Student: The target is the preprotein translocase subunit SecB from Eubacteriales: MSEQNQSVLSFSHIVFDELSFKRLGFRQPDEQEIKTTIGCTVRSFAANQYGVTLTVQANKPSEYDASVQLTGYCEINDDFPQRDLILRENAAAILYPYARSALSLLTAQPETTPIVLPVVNIHDLAKNAASDNSSVS

The starting nanobody, numbered sequentially along its chain, is: QVQLQESGGGLVQAGGSLRLSCAASGSTSSIFLMGWYRQAPGKLRELVAAISFGGSTYYADSVKGRFTISRDNAKNTVYLQMNSLKAEDTAVYYCNARTIRGLKIYAYWGQGTQVTVSS

Computed backbone of the complex, before any changes:
């Protein structure tokens, strides 16, 4: 009864702070891997109100640099007992598809190796972002 | 709606082991995270362990190396293997599942299962 229509985290809006693509050269047959880094930061605005910023940067050697930064603004319910630990995981589950879609659009061009971010490890994003050890996989 | 059913709690001597299970049923396709919380008398509920749908795990510092969370993908069931149990692990253990709908996260809770560790 109480769990129906009752959320523990709710985003009011998501904005892109940066969408960038810089061409260094045209697509190469060398099949070098796309190097991706993912960062996640959290900022408190008031009790139970947070901004979560996801930054995804990608480099294809000799071809391009691409970057997406987006921020989701959310409110957490009081039944959220370990907020910092859970906030990153829960927020990233909502934010990651937006970053994935944006990077796909930025690289959907002629002479450009497209970026396809993995789906399998989407829920590890907040944890891995703190360690800065993500990769295209 | 998601329903969660815990099992496996009980009384155990210090140093012993227990395995908790939590089976999810209902509208389970949007579950992205499941885990265990615990609440001892007079204390706040705390996260013990969680596992994402992709298999990544998280543990409270107080249980690292002693507890292992795992998931059976086919059954929508998570397990908590609790080894080297201490009196301080005595608590009601609650299964939790989190789902996404639109821009919102929802949490579902089991009824809890008592774990009592005797010295």
């Amino acid at each position: 009864m109480s769990e129906q229509n009752q959320s523990v985290l709710s985003f009011s809006h998501i904005v892109f702070d940066e969408l960038s693509f810089k061409r260094l050269g045209f697509r190469q047959p060398d099949e070098q891997e796309i190097k991706t880094t993912i960062g996640c930061t959290v900022r408190s605005f008031a009790a139970n109100q947070y901004g979560v910023t996801l930054t995804v940067q990608a480099n294809k050697p000799s071809e391009y640099d691409a970057s997406v930064q987006l921020t989701g603004y959310c409110e957490i319910n009081d039944d959220f007992p370990q907020r910092d630990l859970i906030l990153r995981e829960n927020a990233a589950a909502i934010l990651y598809p937006y970053a994935r879609s944006a990077l796909s659009l930025l690289t959907a061009q002629p002479e450009t190796t497209p970026i396809v971010l993995p789906v399998v490890n989407i829920h590890d994003l907040a944890k891995n972002a703190a360690s800065d050890n993500s990769s295209v996989s | 709606q998601v329903q969660l059913q815990e099992s496996g709690g009980g009384l155990v001597q210090a140093g012993g082991s227990l395995r908790l299970s939590c089976a999810a049923s209902g509208s389970t396709s949007s579950i992205f995270l499941m885990g265990w919380y615990r609440q001892a008398p007079g204390k706040l509920r705390e996260l013990v362990a969680a596992i994402s749908f992709g298999g990544s795990t998280y543990y409270a510092d107080s249980v690292k190396g002693r507890f292992t969370i795992s998931r059976d993908n086919a059954k929508n069931t998570v397990y908590l293997q609790m080894n080297s149990l201490k009196a301080e692990d005595t608590a009601v253990y609650y299964c939790n599942a989190r789902t996404i709908r639109g821009l919102k996260i929802y949490a579902y809770w089991g009824q809890g299962t008592q774990v009592t560790v005797s010295s």

Tutor: All the structures and binding effects here are computed predictions, not experimental measurements.

Student: Is binding preserved in a candidate with K104R, I105T and Y106R?

Tutor: No, predicted binding falls sharply. In the starting design, I105 in CDR3 makes backbone hydrogen bonds with the target strand at V8 and L9, and its side chain also reaches the helix at N90 and I94. Its neighbours K104 and Y106 lie along target N5 to S7 and S10. The candidate has no reliable pose, so I can only infer that this stretch is an anchor.

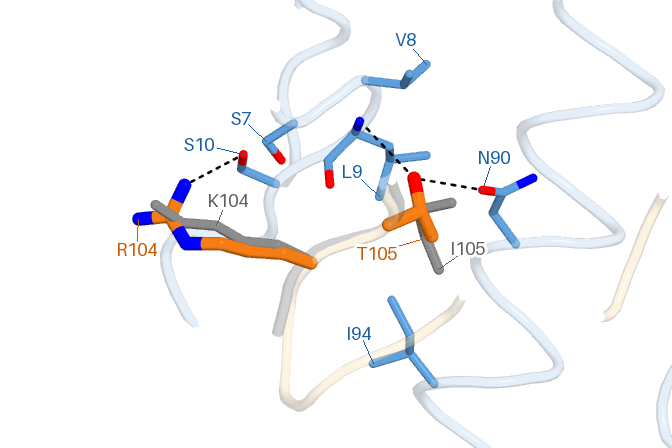
I105T and K104R near target S7 to S10, N90 and I94, with old side chains gray, new ones orange and target residues blue. Dashes in these pictures mark polar contacts in a single prediction; a bond that most other predictions lack is treated as absent in the text.

Student: Can you estimate whether Y58W, R98I and A107I improve, impair or maintain binding?

Tutor: They likely impair it badly. In CDR3, R98 rests on target I86 and A107 on V8, while Y58 in CDR2 only grazes H123. Lost charge or added bulk could be responsible, but no convincing complex emerges to show which.

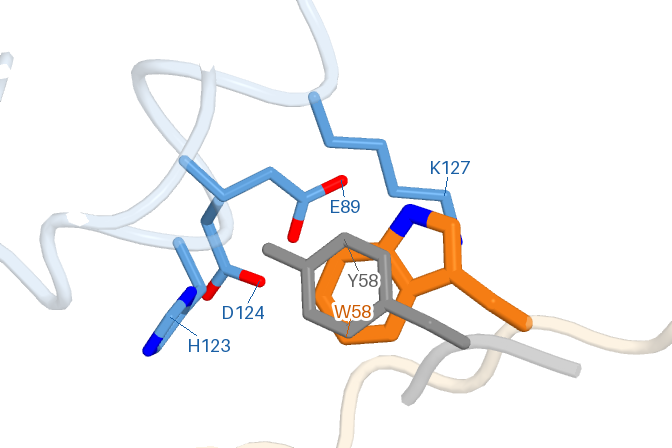
Y58W with target E89, H123, D124 and K127.

Student: With S56W, Y58P and L103I, would the nanobody lose its grip?

Tutor: No, its predicted grip tightens. In CDR2, position 56 goes from no steady contact to lying against target I86, E89 and H123, and P58 settles on L85. In CDR3, I103 keeps leucine's backbone hydrogen bond and packing with target F11 and adds I94. Covering more nonpolar surface plausibly helps, though the credit is shared. This candidate becomes the incumbent.

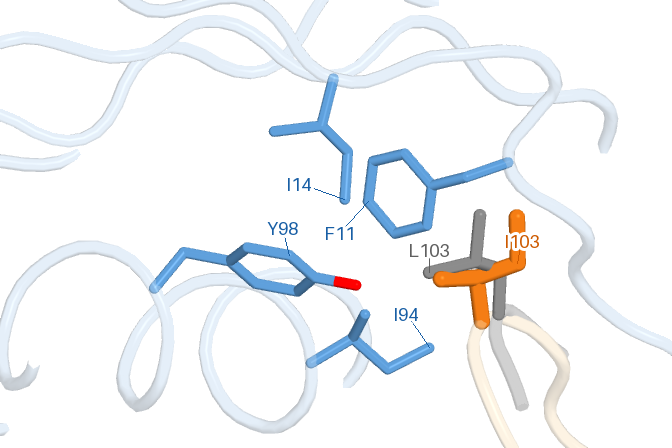
L103I with target F11, I14, I94 and Y98.

Student: I'm worried S52K, G55I and R98F might wreck binding. Should I be?

Tutor: Yes, binding is predicted to worsen greatly, with no dependable pose. The incumbent's R98 forms a salt bridge with target D78 and a hydrogen bond to N90, besides touching I86. Phenylalanine can supply neither polar interaction. S52 and G55 have little contact to lose, though their larger replacements might crowd CDR2.

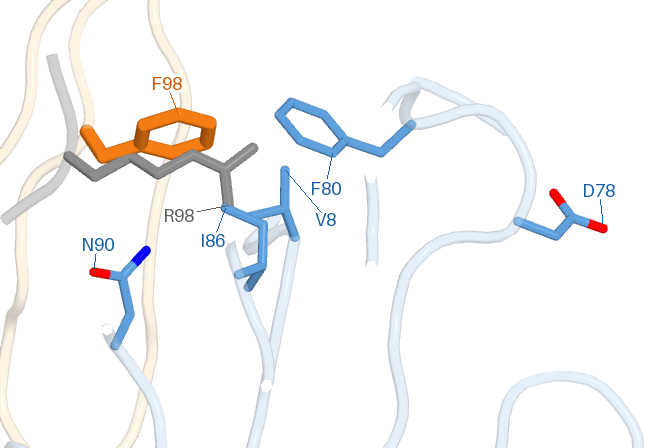
R98F with target V8, D78, F80, I86 and N90.

Student: What verdict would you give F32Y, I100F and I105S?

Tutor: Strongly unfavourable; predicted binding goes down. F32 in CDR1 and I100 in CDR3 sit on the target helix around A93, and I105 spans strand and helix. Serine removes most of that hydrophobic bridge while the other two positions grow. That may spoil the fit, but the candidate's placement is too uncertain to tell.

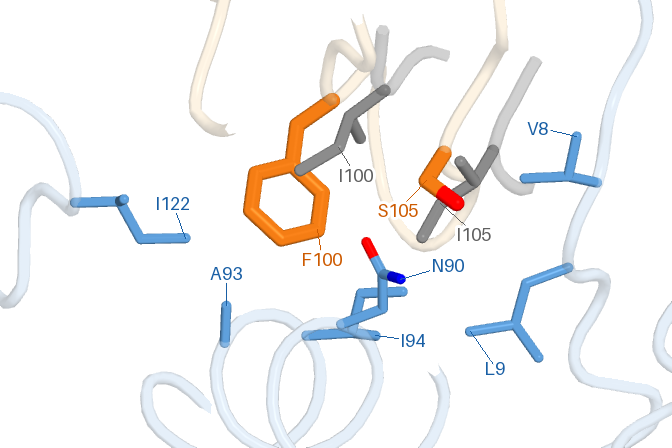
I105S and I100F with target V8, L9, N90, A93 and I94.

Student: How do you evaluate L33M, P58Y and R98Y: better binder, worse or equivalent?

Tutor: A much worse binder by prediction, without a settled pose. L33 in CDR1 only brushes target I86 and N90, and P58 covers L85. Tyrosine at 98 cannot reproduce arginine's salt bridge to target D78, which makes it a suspect, although the other substitutions are not cleared.

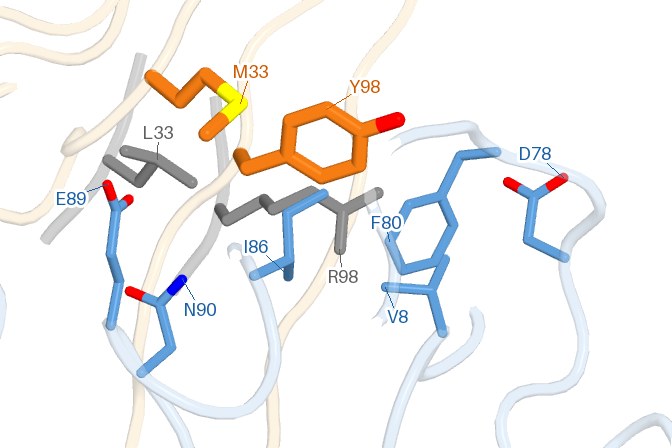
R98Y and L33M with target D78, F80, I86, E89 and N90.

Student: Does binding survive S52D, G54N and I105P?

Tutor: No, it is predicted to drop steeply, and no trustworthy complex forms. Proline lacks the backbone NH that I105 can offer the target strand at V8 and L9. Aspartate at 52 would also put negative charge near target E89, while G54 hardly meets H123. Broken strand pairing and repulsion are both plausible.

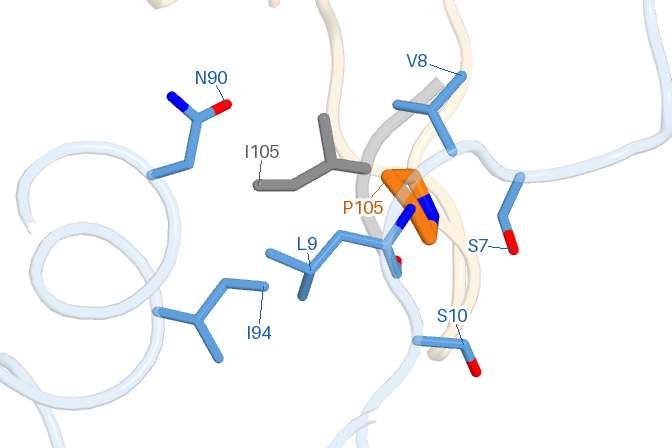
I105P laid onto the earlier design's pose, with target S7 to S10, N90 and I94.

Student: What is your estimate for G54Y, W56N and Y106Q?

Tutor: They likely impair binding severely. Y54 gains packing on target I122 and H123, plus a backbone hydrogen bond to H123. N56 hydrogen-bonds to E89 but gives up I86 and H123. Q106 bonds to the backbone of target S7 but leaves N5 and Q6. The new hydrogen bonds may not repay the lost aromatic coverage, or position 54 may need glycine's flexibility.

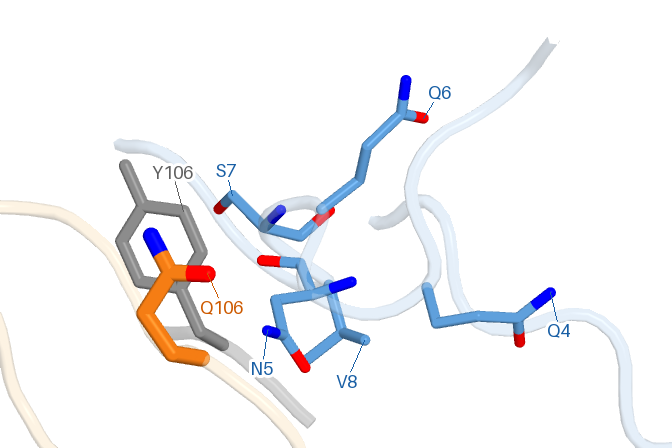
Y106Q with target Q4, N5, Q6, S7 and V8.

Student: Would G55A, Y59E and Y108L loosen the grip?

Tutor: Yes, the modelled grip loosens a great deal. Position 55 has no steady contact either way, and the tyrosines lose only glancing touches, Y59 with target L85 and Y108 with Q4. Elsewhere, binder W109 gains target F80, while R98 loses its hydrogen bond to N90. That indirect loss may matter, but the contacts hardly explain so large a drop.

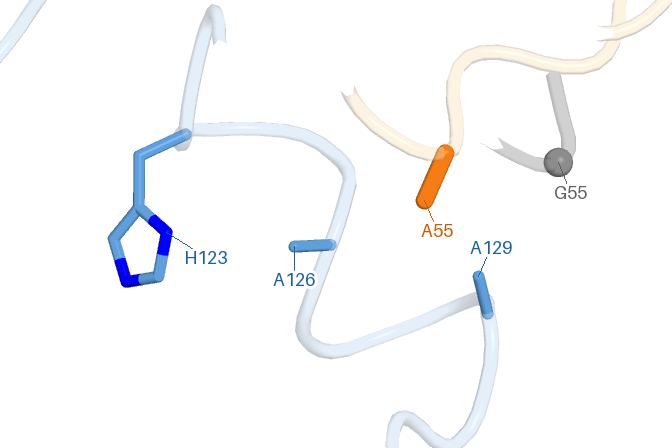
G55A with target H123, A126 and A129.

Student: Should I worry about L33M, W56S and I103V?

Tutor: No, they should enhance predicted binding, and this candidate is the new incumbent. M33 lies against target I86 and E89, where leucine made only light contact with the helix. S56 trades tryptophan's packing for a hydrogen bond to E89, and binder S52 gains one too. V103 keeps the contacts with target F11 and I94, and framework L47 gains L85. Small hydroxyl groups seem to suit the glutamate, though no substitution is isolated. L33M also appeared in a poor candidate earlier, so a group's result need not describe each member.

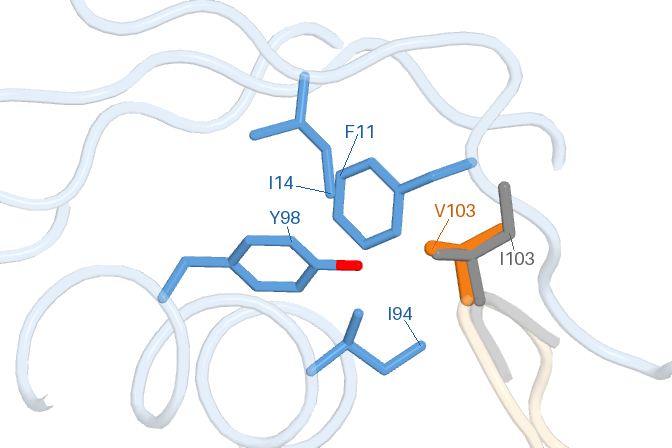
I103V with target F11, I14, I94 and Y98.

Student: What is the verdict on F53Y, R98M and Y106F?

Tutor: Very unfavourable; computed binding goes down. Position 53 stays off the target, and F106 keeps tyrosine's contacts with target N5 to S7. M98 touches F80 but loses D78, I86 and N90. The pose shifts: binder Y37 gains P81, while M33 loses I86, E46 loses Q82 and L47 loses F80. I infer that arginine helps hold the nanobody in position.

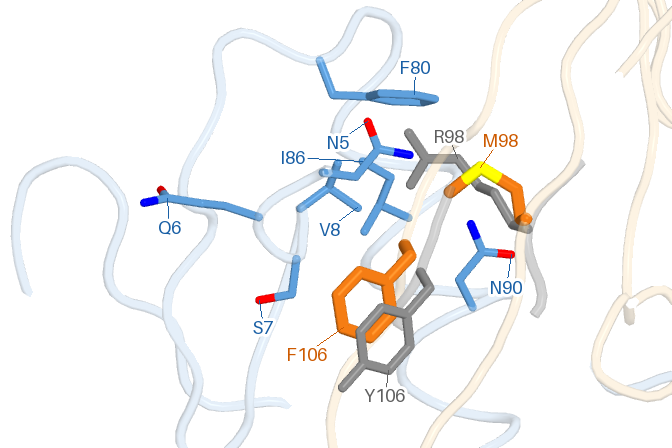
Y106F and R98M with target N5 to V8, F80, I86 and N90.

Student: Are G55T, Y59H and K104N better, worse or equivalent?

Tutor: About equivalent in the prediction, so the incumbent stays. T55 skims target H123 and D124, and H59 skims L85 as tyrosine did. N104 still lies on target S7 and replaces lysine's packing on S10 with a hydrogen bond. Those serines apparently accept a neutral polar partner, so the positive charge looks dispensable.

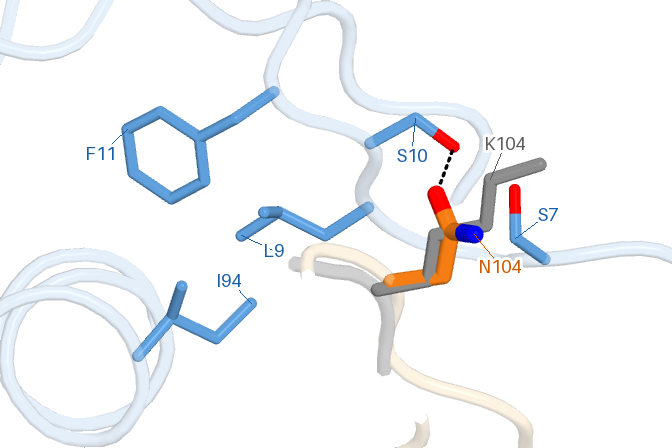
K104N with target S7, L9, S10, F11 and I94.

Student: Is binding preserved with F32V, G55A and S56G?

Tutor: No, predicted binding is reduced. V32 keeps target A93 but no longer reaches N90 as the phenyl ring did. G56 has no hydroxyl, so its hydrogen bond to E89 disappears, and A55 adds only a faint touch there. Either loss along the helix could account for the decline.

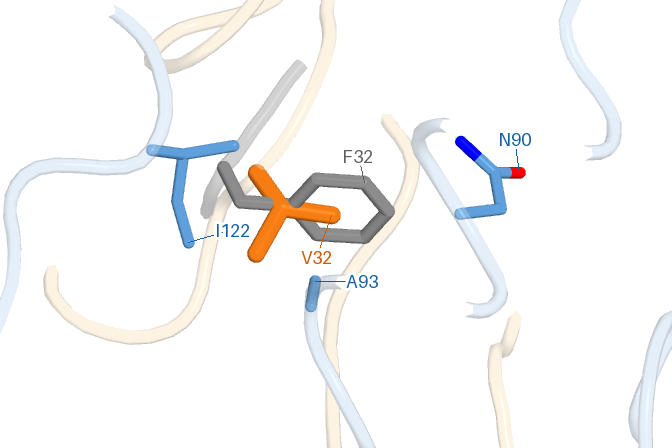
F32V with target N90, A93 and I122.

Student: Do F32L, M33R and G54Y improve, impair or maintain binding?

Tutor: They likely impair it heavily, and the pose is unresolved. F32 and M33 together cover target I86, E89, N90 and A93. Arginine might pair with E89, but it would also bring charge against nonpolar I86. Leucine removes the ring at 32, and tyrosine adds bulk where G54 just grazes target I122 and H123. Any of these could contribute.

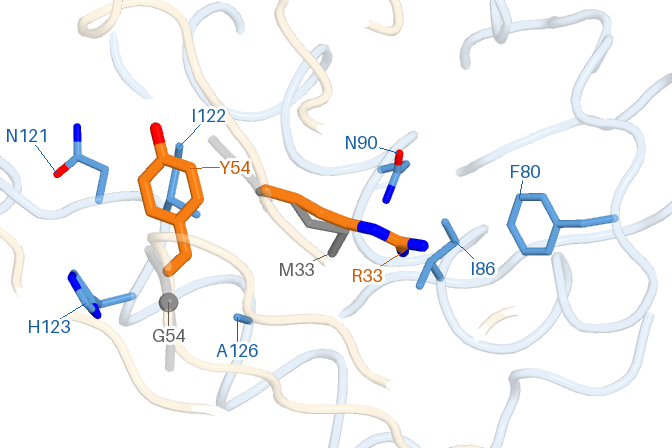
G54Y and M33R laid onto the earlier design's pose, with target I86, N90, I122 and H123.

Student: Would a candidate with F53W, Y59F and I100V lose grip?

Tutor: No, its predicted grip stays about the same, and the incumbent remains. W53 picks up a faint contact with target V120, and F59 still brushes L85. The shorter V100 keeps A93 and loses I94. Binder V103 and I105 also cover I94 in the incumbent, which may explain the tolerance.

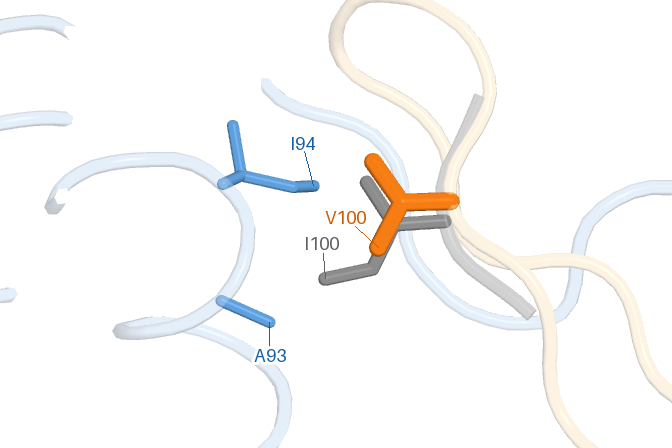
I100V with target A93 and I94.

Student: Could S56T, R98K and I105V wreck binding?

Tutor: Yes, predicted binding is far worse, with no credible pose, although all three are conservative. Lysine keeps the charge but may not span target D78 and N90 as arginine's guanidinium does. Valine may be too short to bridge strand and helix, and threonine adds a methyl near target E89. Chemical similarity does not guarantee the same geometry.

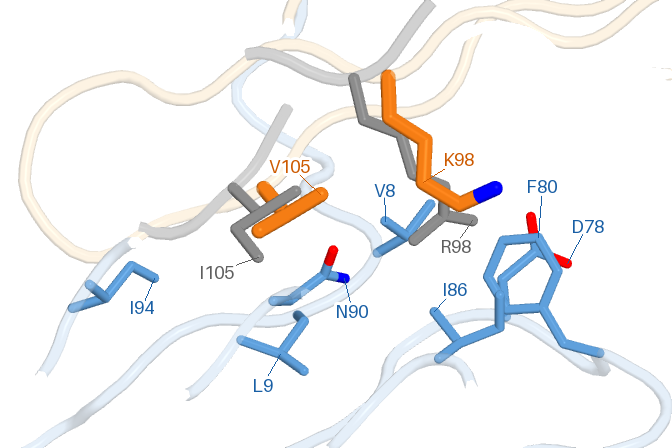
I105V and R98K with target V8, L9, D78, I86, N90 and I94.

Student: How would you judge G54Q, V103L and I105L?

Tutor: Strongly unfavourable; modelled binding goes down. Both leucines keep their backbone hydrogen bonds, yet both lose target I94, with L103 touching Y98 instead. Q54 moves onto target V119 and V120. Binder S56 gains N121, and R98 and W109 gain F80, but F32 loses A93, M33 loses I86 and E46 loses Q82. Strand pairing alone seems insufficient when the helix contacts slip.

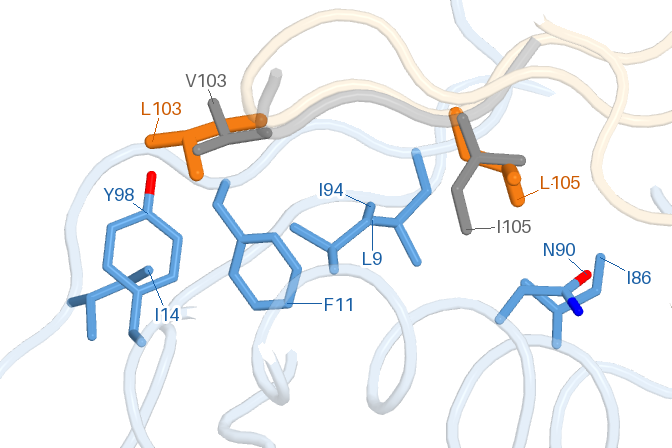
I105L and V103L with target L9, F11, N90, I94 and Y98.

Student: And F53I, I100Q and I105M: better, worse or equivalent?

Tutor: Much worse by prediction, with no well-defined complex. F53 has no steady contact to lose. Glutamine puts a polar amide where I100 meets target A93 and I94, and methionine replaces I105's branched shape with a flexible chain. Both could loosen the hydrophobic packing.

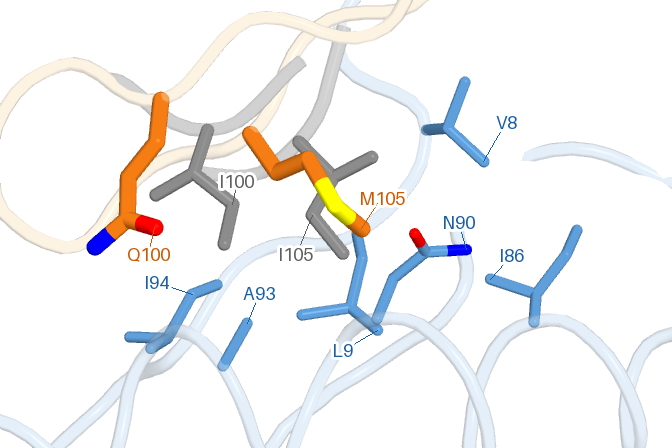
I105M and I100Q with target V8, L9, N90, A93 and I94.

Student: Which design is best overall?

Tutor: The incumbent from L33M, W56S and I103V, which has a confidently modelled interface and is predicted to bind far better than the start. Position 56 is back to serine, so the net substitutions are L33M, Y58P and L103V: QVQLQESGGGLVQAGGSLRLSCAASGSTSSIFMMGWYRQAPGKLRELVAAISFGGSTPYADSVKGRFTISRDNAKNTVYLQMNSLKAEDTAVYYCNARTIRGVKIYAYWGQGTQVTVSS

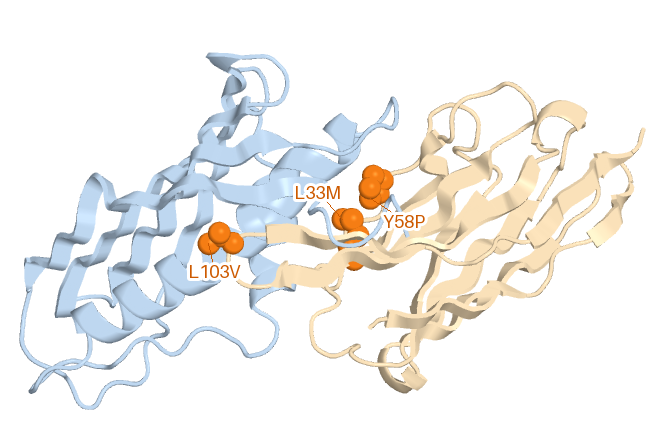
The final complex, with the target pale blue, the binder pale orange and side chains that differ from the start as orange spheres.

Student: So what does this target want from a binder?

Tutor: The predictions favour a CDR3 that pairs with the target strand from V8 to F11 and packs against the neighbouring helix. That means isoleucine at binder 105, a branched hydrophobe such as valine at 103, tyrosine at 106 along target N5 to S7, and arginine at 98 for D78 and N90.

Along the helix, they favour F32, M33 and a compact hydrophobe at 100, with serines at 52 and 56 donating hydrogen bonds to target E89. Framework Y37, E46 and L47 complete the interface around target F80, Q82 and L85. Binder positions 53, 55, 59 and 104 accept some substitutions without a predicted gain.

They argue against replacing R98 or I105, even conservatively, and against changing F32, G54 or Y106. Every candidate doing so fares worse, though always with other substitutions alongside, so each position's role remains an inference.